Side-chain swaps in an antibody Fv against a Jannaschia DUF4387 protein

The target is a DUF4387 domain-containing protein from Jannaschia, possibly just one domain of it. The site spans several strands, a loop with exposed hydrophobic side chains and a short helical stretch.

Target: MSELGQIVERIRSKNAGPFWITIDIFCNADGYERVVVIPTEVFAERLRASGLKRFDLPELNVVKISLPRPQIQGSARDRDMHGAALANVLTGMPVL

Starting Fv: VH: QVQLLESGGKLVKPGGSLRLSCAASGFTFSESIMIWIRQAPGKGLEWISYIDSGGDEKIYADSLMGRFTISRDNAKNSLYLQMNSLRTEDTAVYYCARVGMTVTEDGYDVPAISHWGQGTLVTVSS VL: DIVMTQSPLSLPVTPGEPASISCRSSQSLAEGLPFPLLEWYLQKPGQSPQLLIYLASNRASGVPDRFSGSGSGTDFTLKISRVEAEDAGVYYCMQSVSEHITFGGGTKVEIK

Predicted structure:
Amino acid sequence: MSELGQIVERIRSKNAGPFWITIDIFCNADGYERVVVIPTEVFAERLRASGLKRFDLPELNVVKISLPRPQIQGSARDRDMHGAALANVLTGMPVL
Amino acid sequence: QVQLLESGGKLVKPGGSLRLSCAASGFTFSESIMIWIRQAPGKGLEWISYIDSGGDEKIYADSLMGRFTISRDNAKNSLYLQMNSLRTEDTAVYYCARVGMTVTEDGYDVPAISHWGQGTLVTVSS
Amino acid sequence: DIVMTQSPLSLPVTPGEPASISCRSSQSLAEGLPFPLLEWYLQKPGQSPQLLIYLASNRASGVPDRFSGSGSGTDFTLKISRVEAEDAGVYYCMQSVSEHITFGGGTKVEIK
């Protein structure tokens, strides 16, 4: 069992205006083939997000995830969560 | 039931100051992005400012030239707008608004300006 | 700031006939996302604005299917297939691509 951050080259998250956060998962070809088969709901459960949208960019080996900003919830770890910090949540996600 | 109630609008002379409040209920205020939007009489909508759920990110329209400050008190479920150096062109109805998830017929949640208050009128006149 | 230009400014319509409202942005509204961040709002007389359309083409809950949105990039359209009396009011487009939110100038729909 590996963590997503060990499989991919880079994960970047940022605010996309006032309503959305984007997360780009940059892979090499081998990593992309492992990441692209991960179901969208696995990302949604990891991020505790509803309304999550996914876009796969196979030409670039990127999986792009967009989620609504009003989702910043969960009292224990979310007081500092800015869009830029959500990459860290995915970095530790277990992958078969 | 989500409710947003603005207060504090009144007649003020140019150069004056005024603080608007917005009392929120019916949702988890501390998890919502909040927005101020104004509408001058007979004119269109103009965004003023928004503030993130924790109060760390505050963004303002350039037209305000630093004269307004947005703030929130999550313990009191309240949003504020401090307006300084008021000008006649600041005359408007000021709306408090919430960014929340809207439920679609397809069952997806998307963010939108989901709820607006009734507004409070600020008049800046000699 | 992204400039949002609506036309026409005023649109008198006979009940039962179609209406079409244009919104043009000074730059693309799909920047960084695979969907356009454009919304349509209706402000009925004496009321606060209410959401009609999000992501350019999706109806908000409770919005009748006579309302439809379309467009991409910088050019967007709201259509009402058969205008009813309750559709009177001012329609605004809005972009949220930038952290500086901007609205179009509004289109006043009047029922003749």
């Amino acid at each position: 069992m590996s963590e997503l951050g060990q499989i991919v080259e880079r994960i970047r998250s940022k605010n996309a205006g006032p309503f959305w956060i984007t997360i780009d998962i940059f892979c090499n070809a081998d990593g992309y083939e492992r990441v692209v088969v991960i179901p969208t709901e696995v990302f949604a459960e990891r991020l505790r997000a509803s309304g999550l949208k996914r876009f796969d960019l196979p030409e670039l080996n990127v999986v792009k995830i967009s989620l609504p900003r009003p989702q910043i919830q969960g009292s224990a770890r979310d007081r500092d969560m800015h869009g830029a910090a959500l990459a860290n949540v995915l970095t530790g996600m277990p992958v078969l | 039931q989500v409710q947003l109630l603005e207060s504090g609008g009144k007649l003020v002379k140019p150069g004056g100051s005024l603080r608007l409040s917005c009392a929120a209920s019916g949702f988890t205020f501390s998890e919502s992005i909040m927005i101020w939007i104004r509408q001058a009489p007979g004119k269109g909508l103009e965004w003023i400012s928004y503030i993130d759920s924790g109060g760390d990110e505050k963004i303002y329209a350039d037209s305000l030239m630093g004269r307004f400050t947005i703030s929130r008190d999550n313990a009191k479920n309240s949003l504020y707008l401090q307006m300084n150096s008021l000008r006649t062109e600041d005359t408007a109805v000021y709306y408090c608004a919430r960014v929340g998830m809207t439920v679609t017929e397809d069952g997806y949640d998307v963010p939108a300006i989901s709820h607006w208050g009734q507004g409070t009128l600020v008049t800046v006149s000699s | 700031d992204i400039v949002m230009t609506q036309s026409p400014l005023s649109l008198p319509v006979t009940p039962g006939e179609p209406a079409s409202i244009s919104c043009r942005s000074s730059q693309s509204l799909a920047e960084g996302l695979p969907f356009p961040l454009l919304e349509w709002y209706l402000q009925k007389p004496g009321q606060s604005p209410q959401l009609l359309i999000y992501l350019a083409s999706n109806r908000a809950s409770g919005v009748p299917d006579r309302f439809s949105g379309s467009g991409s990039g910088t050019d967007f359209t709201l259509k009402i297939s058969r205008v009813e009396a309750e559709d009177a009011g001012v329609y605004y487009c809005m972009q949220s691509v930038s952290e500086h939110i901007t609205f179009g100038g509004g289109t006043k729909v009047e029922i003749k």

All structures and outcomes here are computed, with each effect judged by comparing predicted interfaces, and nothing is measured. Numbering runs sequentially along each chain, without an antibody numbering scheme. At the start, CDR-H3 and CDR-L3 meet at target Phe19, CDR-L1 lies over target Trp20, and heavy-chain Glu57 forms a salt bridge with target Arg69.

Trial 1. The swaps are light-chain p.Gly32Glu and p.Val97Ala. Gly32 grazes target Thr22 and Lys64, and Val97 grazes target Ala16 and Gly17. The pair appears to boost predicted binding and becomes the running best. Glu32 forms salt bridges with target Arg12 and Lys14 and a backbone hydrogen bond to Lys64, while Ala97 remains peripheral. A carboxylate plausibly suits this basic patch despite nearby target Asp24, though neither swap is tested alone.

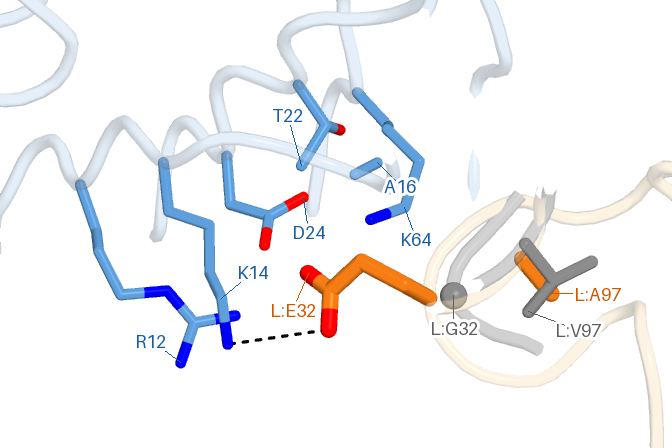
Light-chain p.Gly32Glu and p.Val97Ala with target Arg12, Lys14, Asp24 and Lys64, with old side chains gray, new ones orange and target residues blue. Here and below, any dashes link polar atoms that lie close in one sampled model; the description keeps to bonds found in a majority of the models.

Trial 2. Heavy-chain p.Tyr108Ile comes with light-chain p.Pro34Gly. Tyr108 brushes target Lys53, and Pro34 rests against target Phe55 and Lys64. Grafting both onto the running best improves its modelled grip, and both carry forward. Ile108 has no steady contact and Gly34 only skims Phe55, while heavy-chain Glu57 gains a hydrogen bond to target Asn15. The swapped residues' contacts do not explain the gain; glycine may let CDR-L1 settle more comfortably.

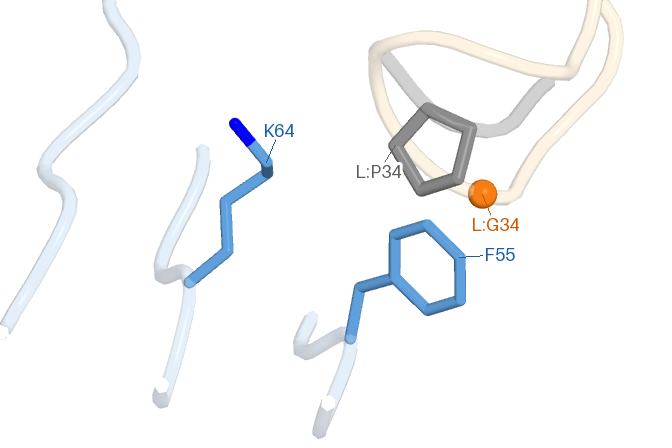
Light-chain p.Pro34Gly with target Phe55 and Lys64.

Trial 3. The swaps are light-chain p.Gly34Ile and p.Phe35Tyr. Gly34 skims target Phe55, and Phe35 lies against target Trp20, Lys53 and Ser66. This variant loses predicted affinity and is set aside. Ile34 reaches Phe55, but Tyr35 keeps only Lys53, and light-chain Leu33 loses target Ala16 and Thr22. The branched side chain or the added hydroxyl may shift the loop out of its seat.

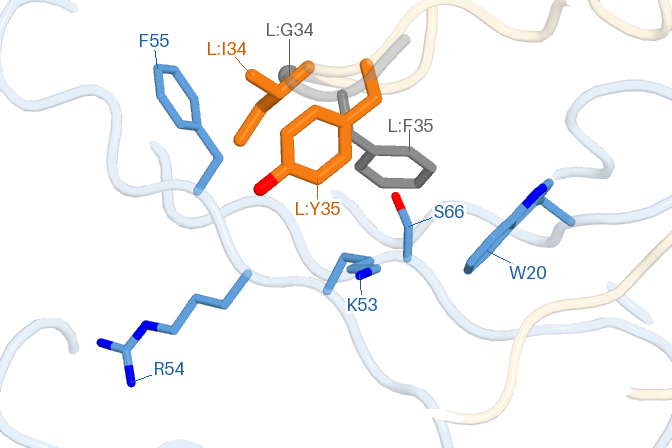
Light-chain p.Phe35Tyr and p.Gly34Ile with target Trp20, Lys53, Phe55 and Ser66.

Trial 4. Heavy-chain p.Val99Ala comes with light-chain p.Ser96Lys. Val99 touches target Phe19 and Pro70, and Ser96 touches target Pro18 and Phe19. The short version: likely much worse binding, so neither is kept. Ala99 loses Pro70, while Lys96 retains both of serine's partners. Trimming a hydrophobic group and placing a charge beside Phe19 could each be costly.

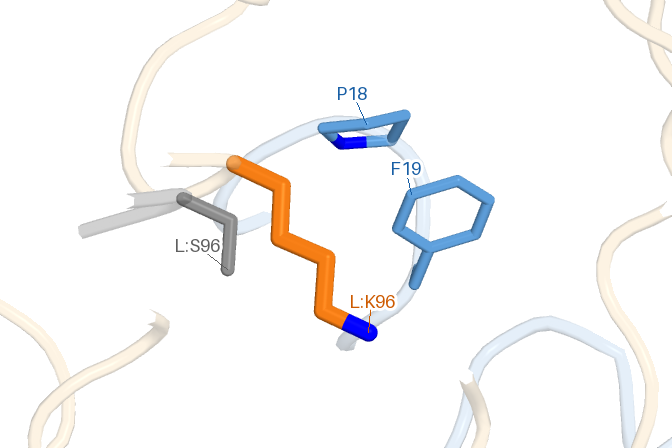
Light-chain p.Ser96Lys with target Pro18 and Phe19.

Trial 5. The swaps are heavy-chain p.Pro111Trp and light-chain p.Gly34Met. Pro111 nestles among target Phe19, Trp20, Pro68 and Pro70, and Gly34 skims target Phe55. What the pair does is reduce predicted binding, and it is dropped. Trp111 trades Pro70 for target Gln71, Met34 reaches Phe55 and target Lys64, and the heavy-chain Glu57 bond to target Asn15 disappears. Compact proline may fit this hollow better than an indole does.

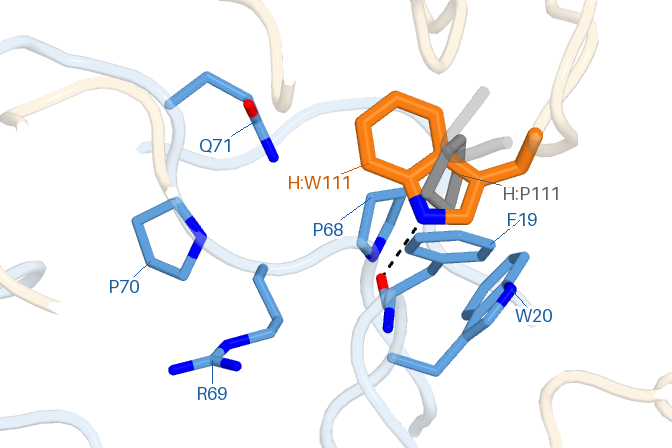
Heavy-chain p.Pro111Trp with target Phe19, Trp20, Pro68, Pro70 and Gln71.

Trial 6. Heavy-chain p.Thr104Asp comes with light-chain p.Ala60Phe. Neither old residue touches the target consistently. With both, the modelled binder appears to hold the target more tightly and becomes the running best. Asp104 forms a salt bridge with target Lys53, and heavy-chain Ile33 and light-chain Ile101 pick up target Phe19. Phe60 stays clear of the target, so the new charge pair is the likelier cause, though it is not isolated.

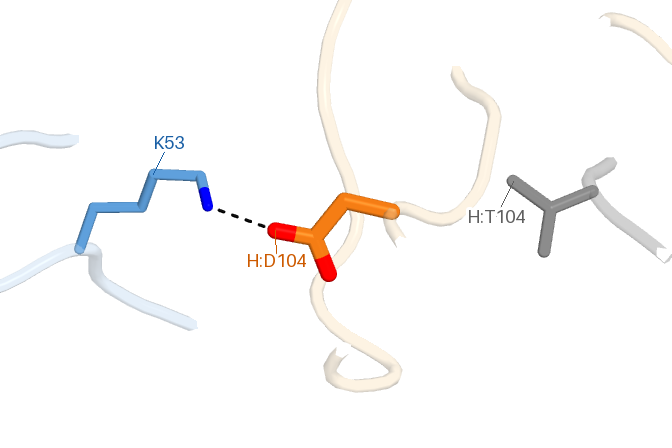
Heavy-chain p.Thr104Asp with target Lys53, the old binder laid onto the new pose.

Trial 7. The swaps are heavy-chain p.Pro111Trp and light-chain p.Ser96Thr. Pro111 contacts target Phe19, Trp20 and Pro68, and Ser96 contacts target Pro18 and Phe19. Per the run, the pair appears to compromise predicted binding, and it is discarded. Thr96 keeps serine's partners. Trp111 gains target Gln71 and a hydrogen bond to the target Arg69 backbone but loses Trp20, and heavy-chain Met101 leaves Pro68. A second setback involving this tryptophan suggests that its bulk disturbs the surrounding packing.

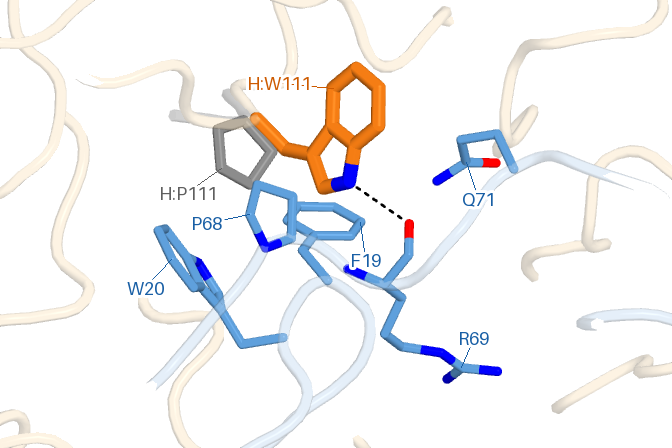
Heavy-chain p.Pro111Trp with target Phe19, Trp20, Pro68, Arg69 and Gln71.

Trial 8. Heavy-chain p.Tyr50Arg comes with light-chain p.Gly34Leu. Tyr50 leans on target Pro18, and Gly34 skims target Phe55. Grafting these onto the running best leaves its predicted grip about the same, and they are not adopted. Arg50 hydrogen-bonds to the Pro18 backbone but sits near target Arg69, while Leu34 covers target Phe55, Leu57 and Lys64. Repulsion between the arginines may offset the gains, or the added contacts may be worth little.

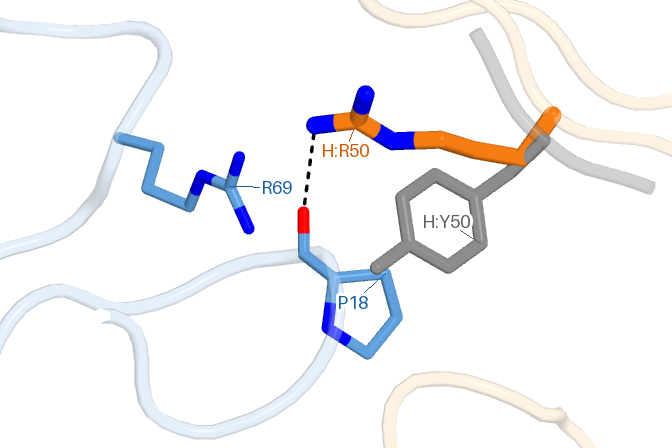
Heavy-chain p.Tyr50Arg with target Pro18 and Arg69.

Trial 9. The swaps are heavy-chain p.Tyr50Gln and light-chain p.Leu33Ile. Tyr50 leans on target Pro18, and Leu33 on target Ala16, Trp20 and Thr22. The variant roughly keeps its predicted affinity, and the running best stands. Gln50 still meets Pro18, Ile33 exchanges Thr22 for target Ser66, and light-chain Glu32 loses its salt bridge to target Lys64. Isoleucine probably preserves enough of the hydrophobic cover on Ala16 and Trp20.

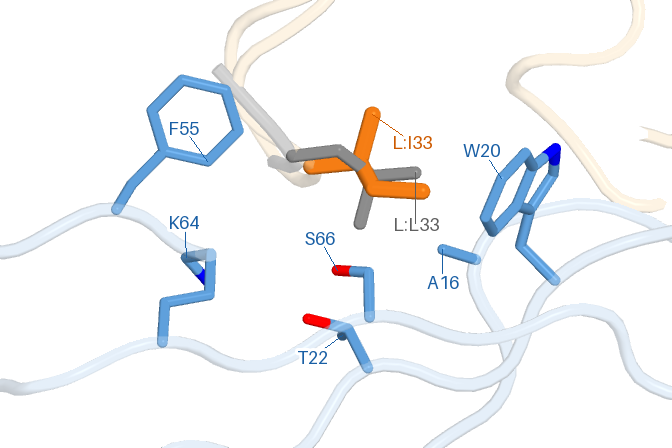
Light-chain p.Leu33Ile with target Ala16, Trp20, Thr22 and Ser66.

Trial 10. The swaps are heavy-chain p.Tyr50Met and p.Glu57Gln. Tyr50 touches target Pro18, while Glu57 has a hydrogen bond to target Asn15 and a salt bridge to target Arg69. The short version: likely little change in binding, and neither is retained. Met50 keeps Pro18, and Gln57 holds only a hydrogen bond to Arg69. Position 50 seems tolerant, and a neutral polar group may suffice at 57.

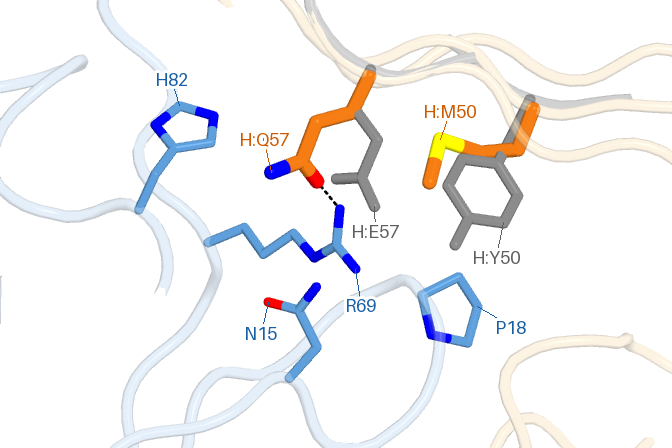
Heavy-chain p.Glu57Gln and p.Tyr50Met with target Asn15, Pro18 and Arg69.

Trial 11. Heavy-chain p.Ile35Phe comes with light-chain p.Ser96Tyr. Both old residues touch target Phe19, and Ser96 also touches target Pro18. What these swaps do is sharply reduce predicted binding, so they are dropped. Both new rings keep those partners, but light-chain Ile101 loses Phe19 and heavy-chain Glu57 loses target Asn15. Two extra aromatic rings probably overfill the pocket around Phe19.

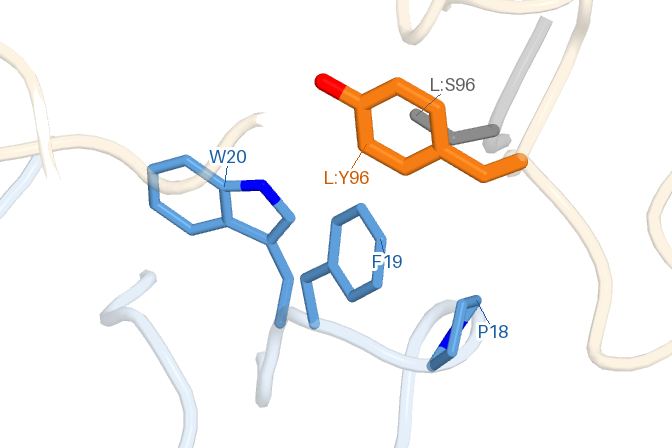
Light-chain p.Ser96Tyr with target Pro18, Phe19 and Trp20.

Trial 12. The swaps are heavy-chain p.Ile33Asp and light-chain p.Ser96Lys. Ile33 lies against target Phe19 and Pro70, and Ser96 against target Pro18 and Phe19. With these, the binder is predicted to bind less tightly, and they are left behind. Asp33 gives up its packing for a hydrogen bond to target Gln71, Lys96 loses Pro18, and heavy-chain Ile35 and Ile113 lose Phe19. Charged groups seem a poor lining for this nonpolar pocket.

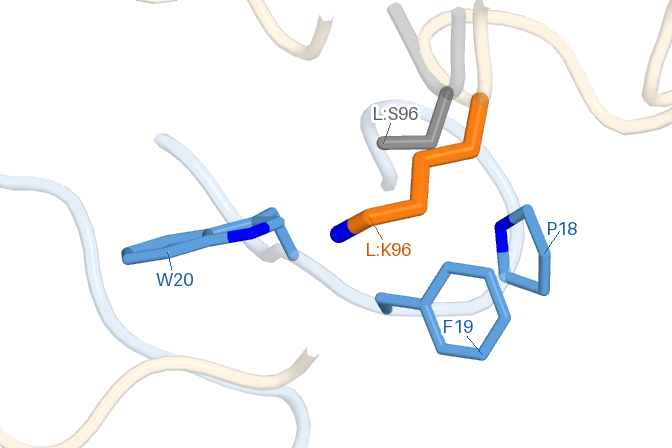
Light-chain p.Ser96Lys with target Pro18, Phe19 and Trp20.

Trial 13. The swaps are light-chain p.Gly34Arg and p.Leu37Phe. Gly34 skims target Phe55, and Leu37 touches target Trp20. The pair appears to compromise predicted binding and is not kept. Arg34 spreads over target Phe55, Leu57 and Lys64, and Phe37 adds target Phe19, but light-chain Leu33 loses target Thr22 and light-chain Ile101 loses Phe19. The larger residues may simply displace their neighbours' contacts.

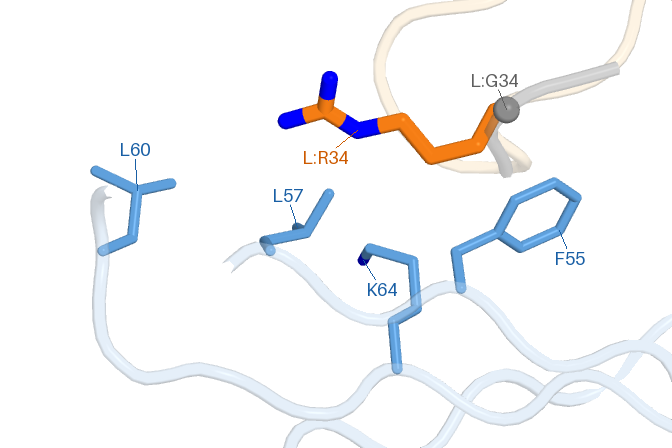
Light-chain p.Gly34Arg with target Phe55, Leu57 and Lys64.

Trial 14. The swaps are light-chain p.Leu33Glu and p.Phe35Tyr. Leu33 covers target Ala16, Trp20 and Thr22, and Phe35 meets target Trp20 and Lys53. Grafting both onto the running best greatly loosens its modelled grip, and they are discarded. Glu33 abandons leucine's partners for target Leu57, while Tyr35 keeps phenylalanine's and adds target Phe55. Losing hydrophobic cover is the likely problem, although this tyrosine also appears in the setback of trial 3.

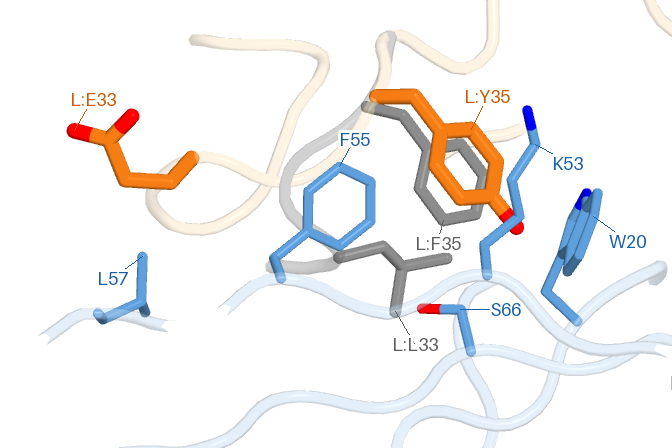
Light-chain p.Leu33Glu and p.Phe35Tyr with target Trp20, Lys53, Phe55 and Leu57, the old binder laid onto the new pose.

Trial 15. The swaps are light-chain p.Glu32Ile and p.His100Pro. Glu32 forms salt bridges with target Lys14 and Lys64, close to target Asp24, while His100 has no steady contact. The variant loses predicted affinity, and the running best stands. Ile32 keeps the backbone hydrogen bond to Lys64 but neither salt bridge, and Pro100 stays off the target. Together with trial 1, this suggests that the charge matters, though proline could also alter CDR-L3.

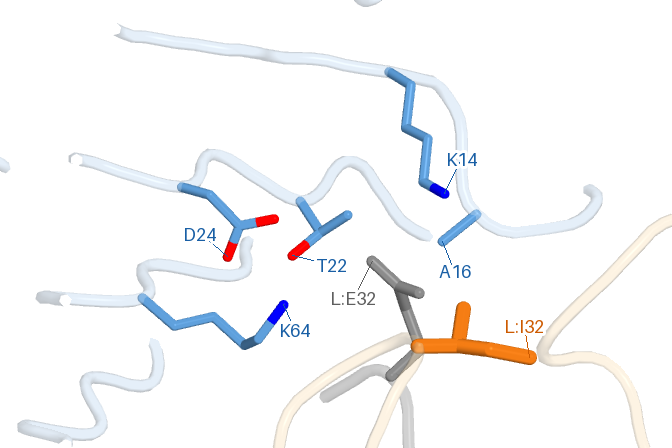
Light-chain p.Glu32Ile with target Lys14, Asp24 and Lys64.

The overall best is the design from trial 6, carrying heavy-chain p.Thr104Asp and p.Tyr108Ile with light-chain p.Gly32Glu, p.Pro34Gly, p.Ala60Phe and p.Val97Ala. It is predicted to bind far better than the start, with moderate confidence in the modelled interface.

Final Fv: VH: QVQLLESGGKLVKPGGSLRLSCAASGFTFSESIMIWIRQAPGKGLEWISYIDSGGDEKIYADSLMGRFTISRDNAKNSLYLQMNSLRTEDTAVYYCARVGMTVDEDGIDVPAISHWGQGTLVTVSS VL: DIVMTQSPLSLPVTPGEPASISCRSSQSLAEELGFPLLEWYLQKPGQSPQLLIYLASNRFSGVPDRFSGSGSGTDFTLKISRVEAEDAGVYYCMQSASEHITFGGGTKVEIK

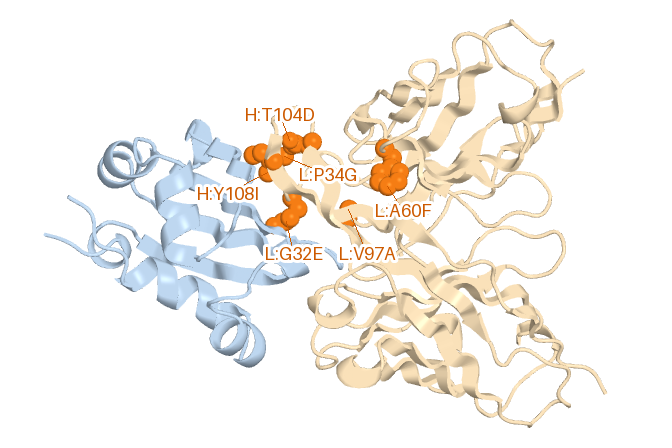
The whole final complex, with the target pale blue, the binder pale orange and side chains that differ from the start as orange spheres.

Every trial pairs two swaps, so preferences at single positions remain inferences. The predictions favor a snug, uncharged pocket around target Pro18 and Phe19, built from heavy-chain Ile33, Ile35, Val99, Pro111 and Ile113 and light-chain Ile101, with a small serine at light-chain 96. Target Trp20 calls for hydrophobic cover from light-chain Leu33 (or isoleucine), Phe35 and Leu37. Around this core, the predictions favor acids facing the target's lysines: light-chain Glu32 at Lys14 and Lys64, and heavy-chain Asp104 at Lys53.

Heavy-chain 50 tolerates varied side chains, and heavy-chain 57 accepts glutamate or glutamine opposite target Arg69. Glycine is sufficient at light-chain 34, where no variant with a larger residue improves on it despite added contacts. The predictions argue against charges or extra aromatic bulk around target Phe19, tryptophan at heavy-chain 111, an acid at light-chain 33 and tyrosine at light-chain 35.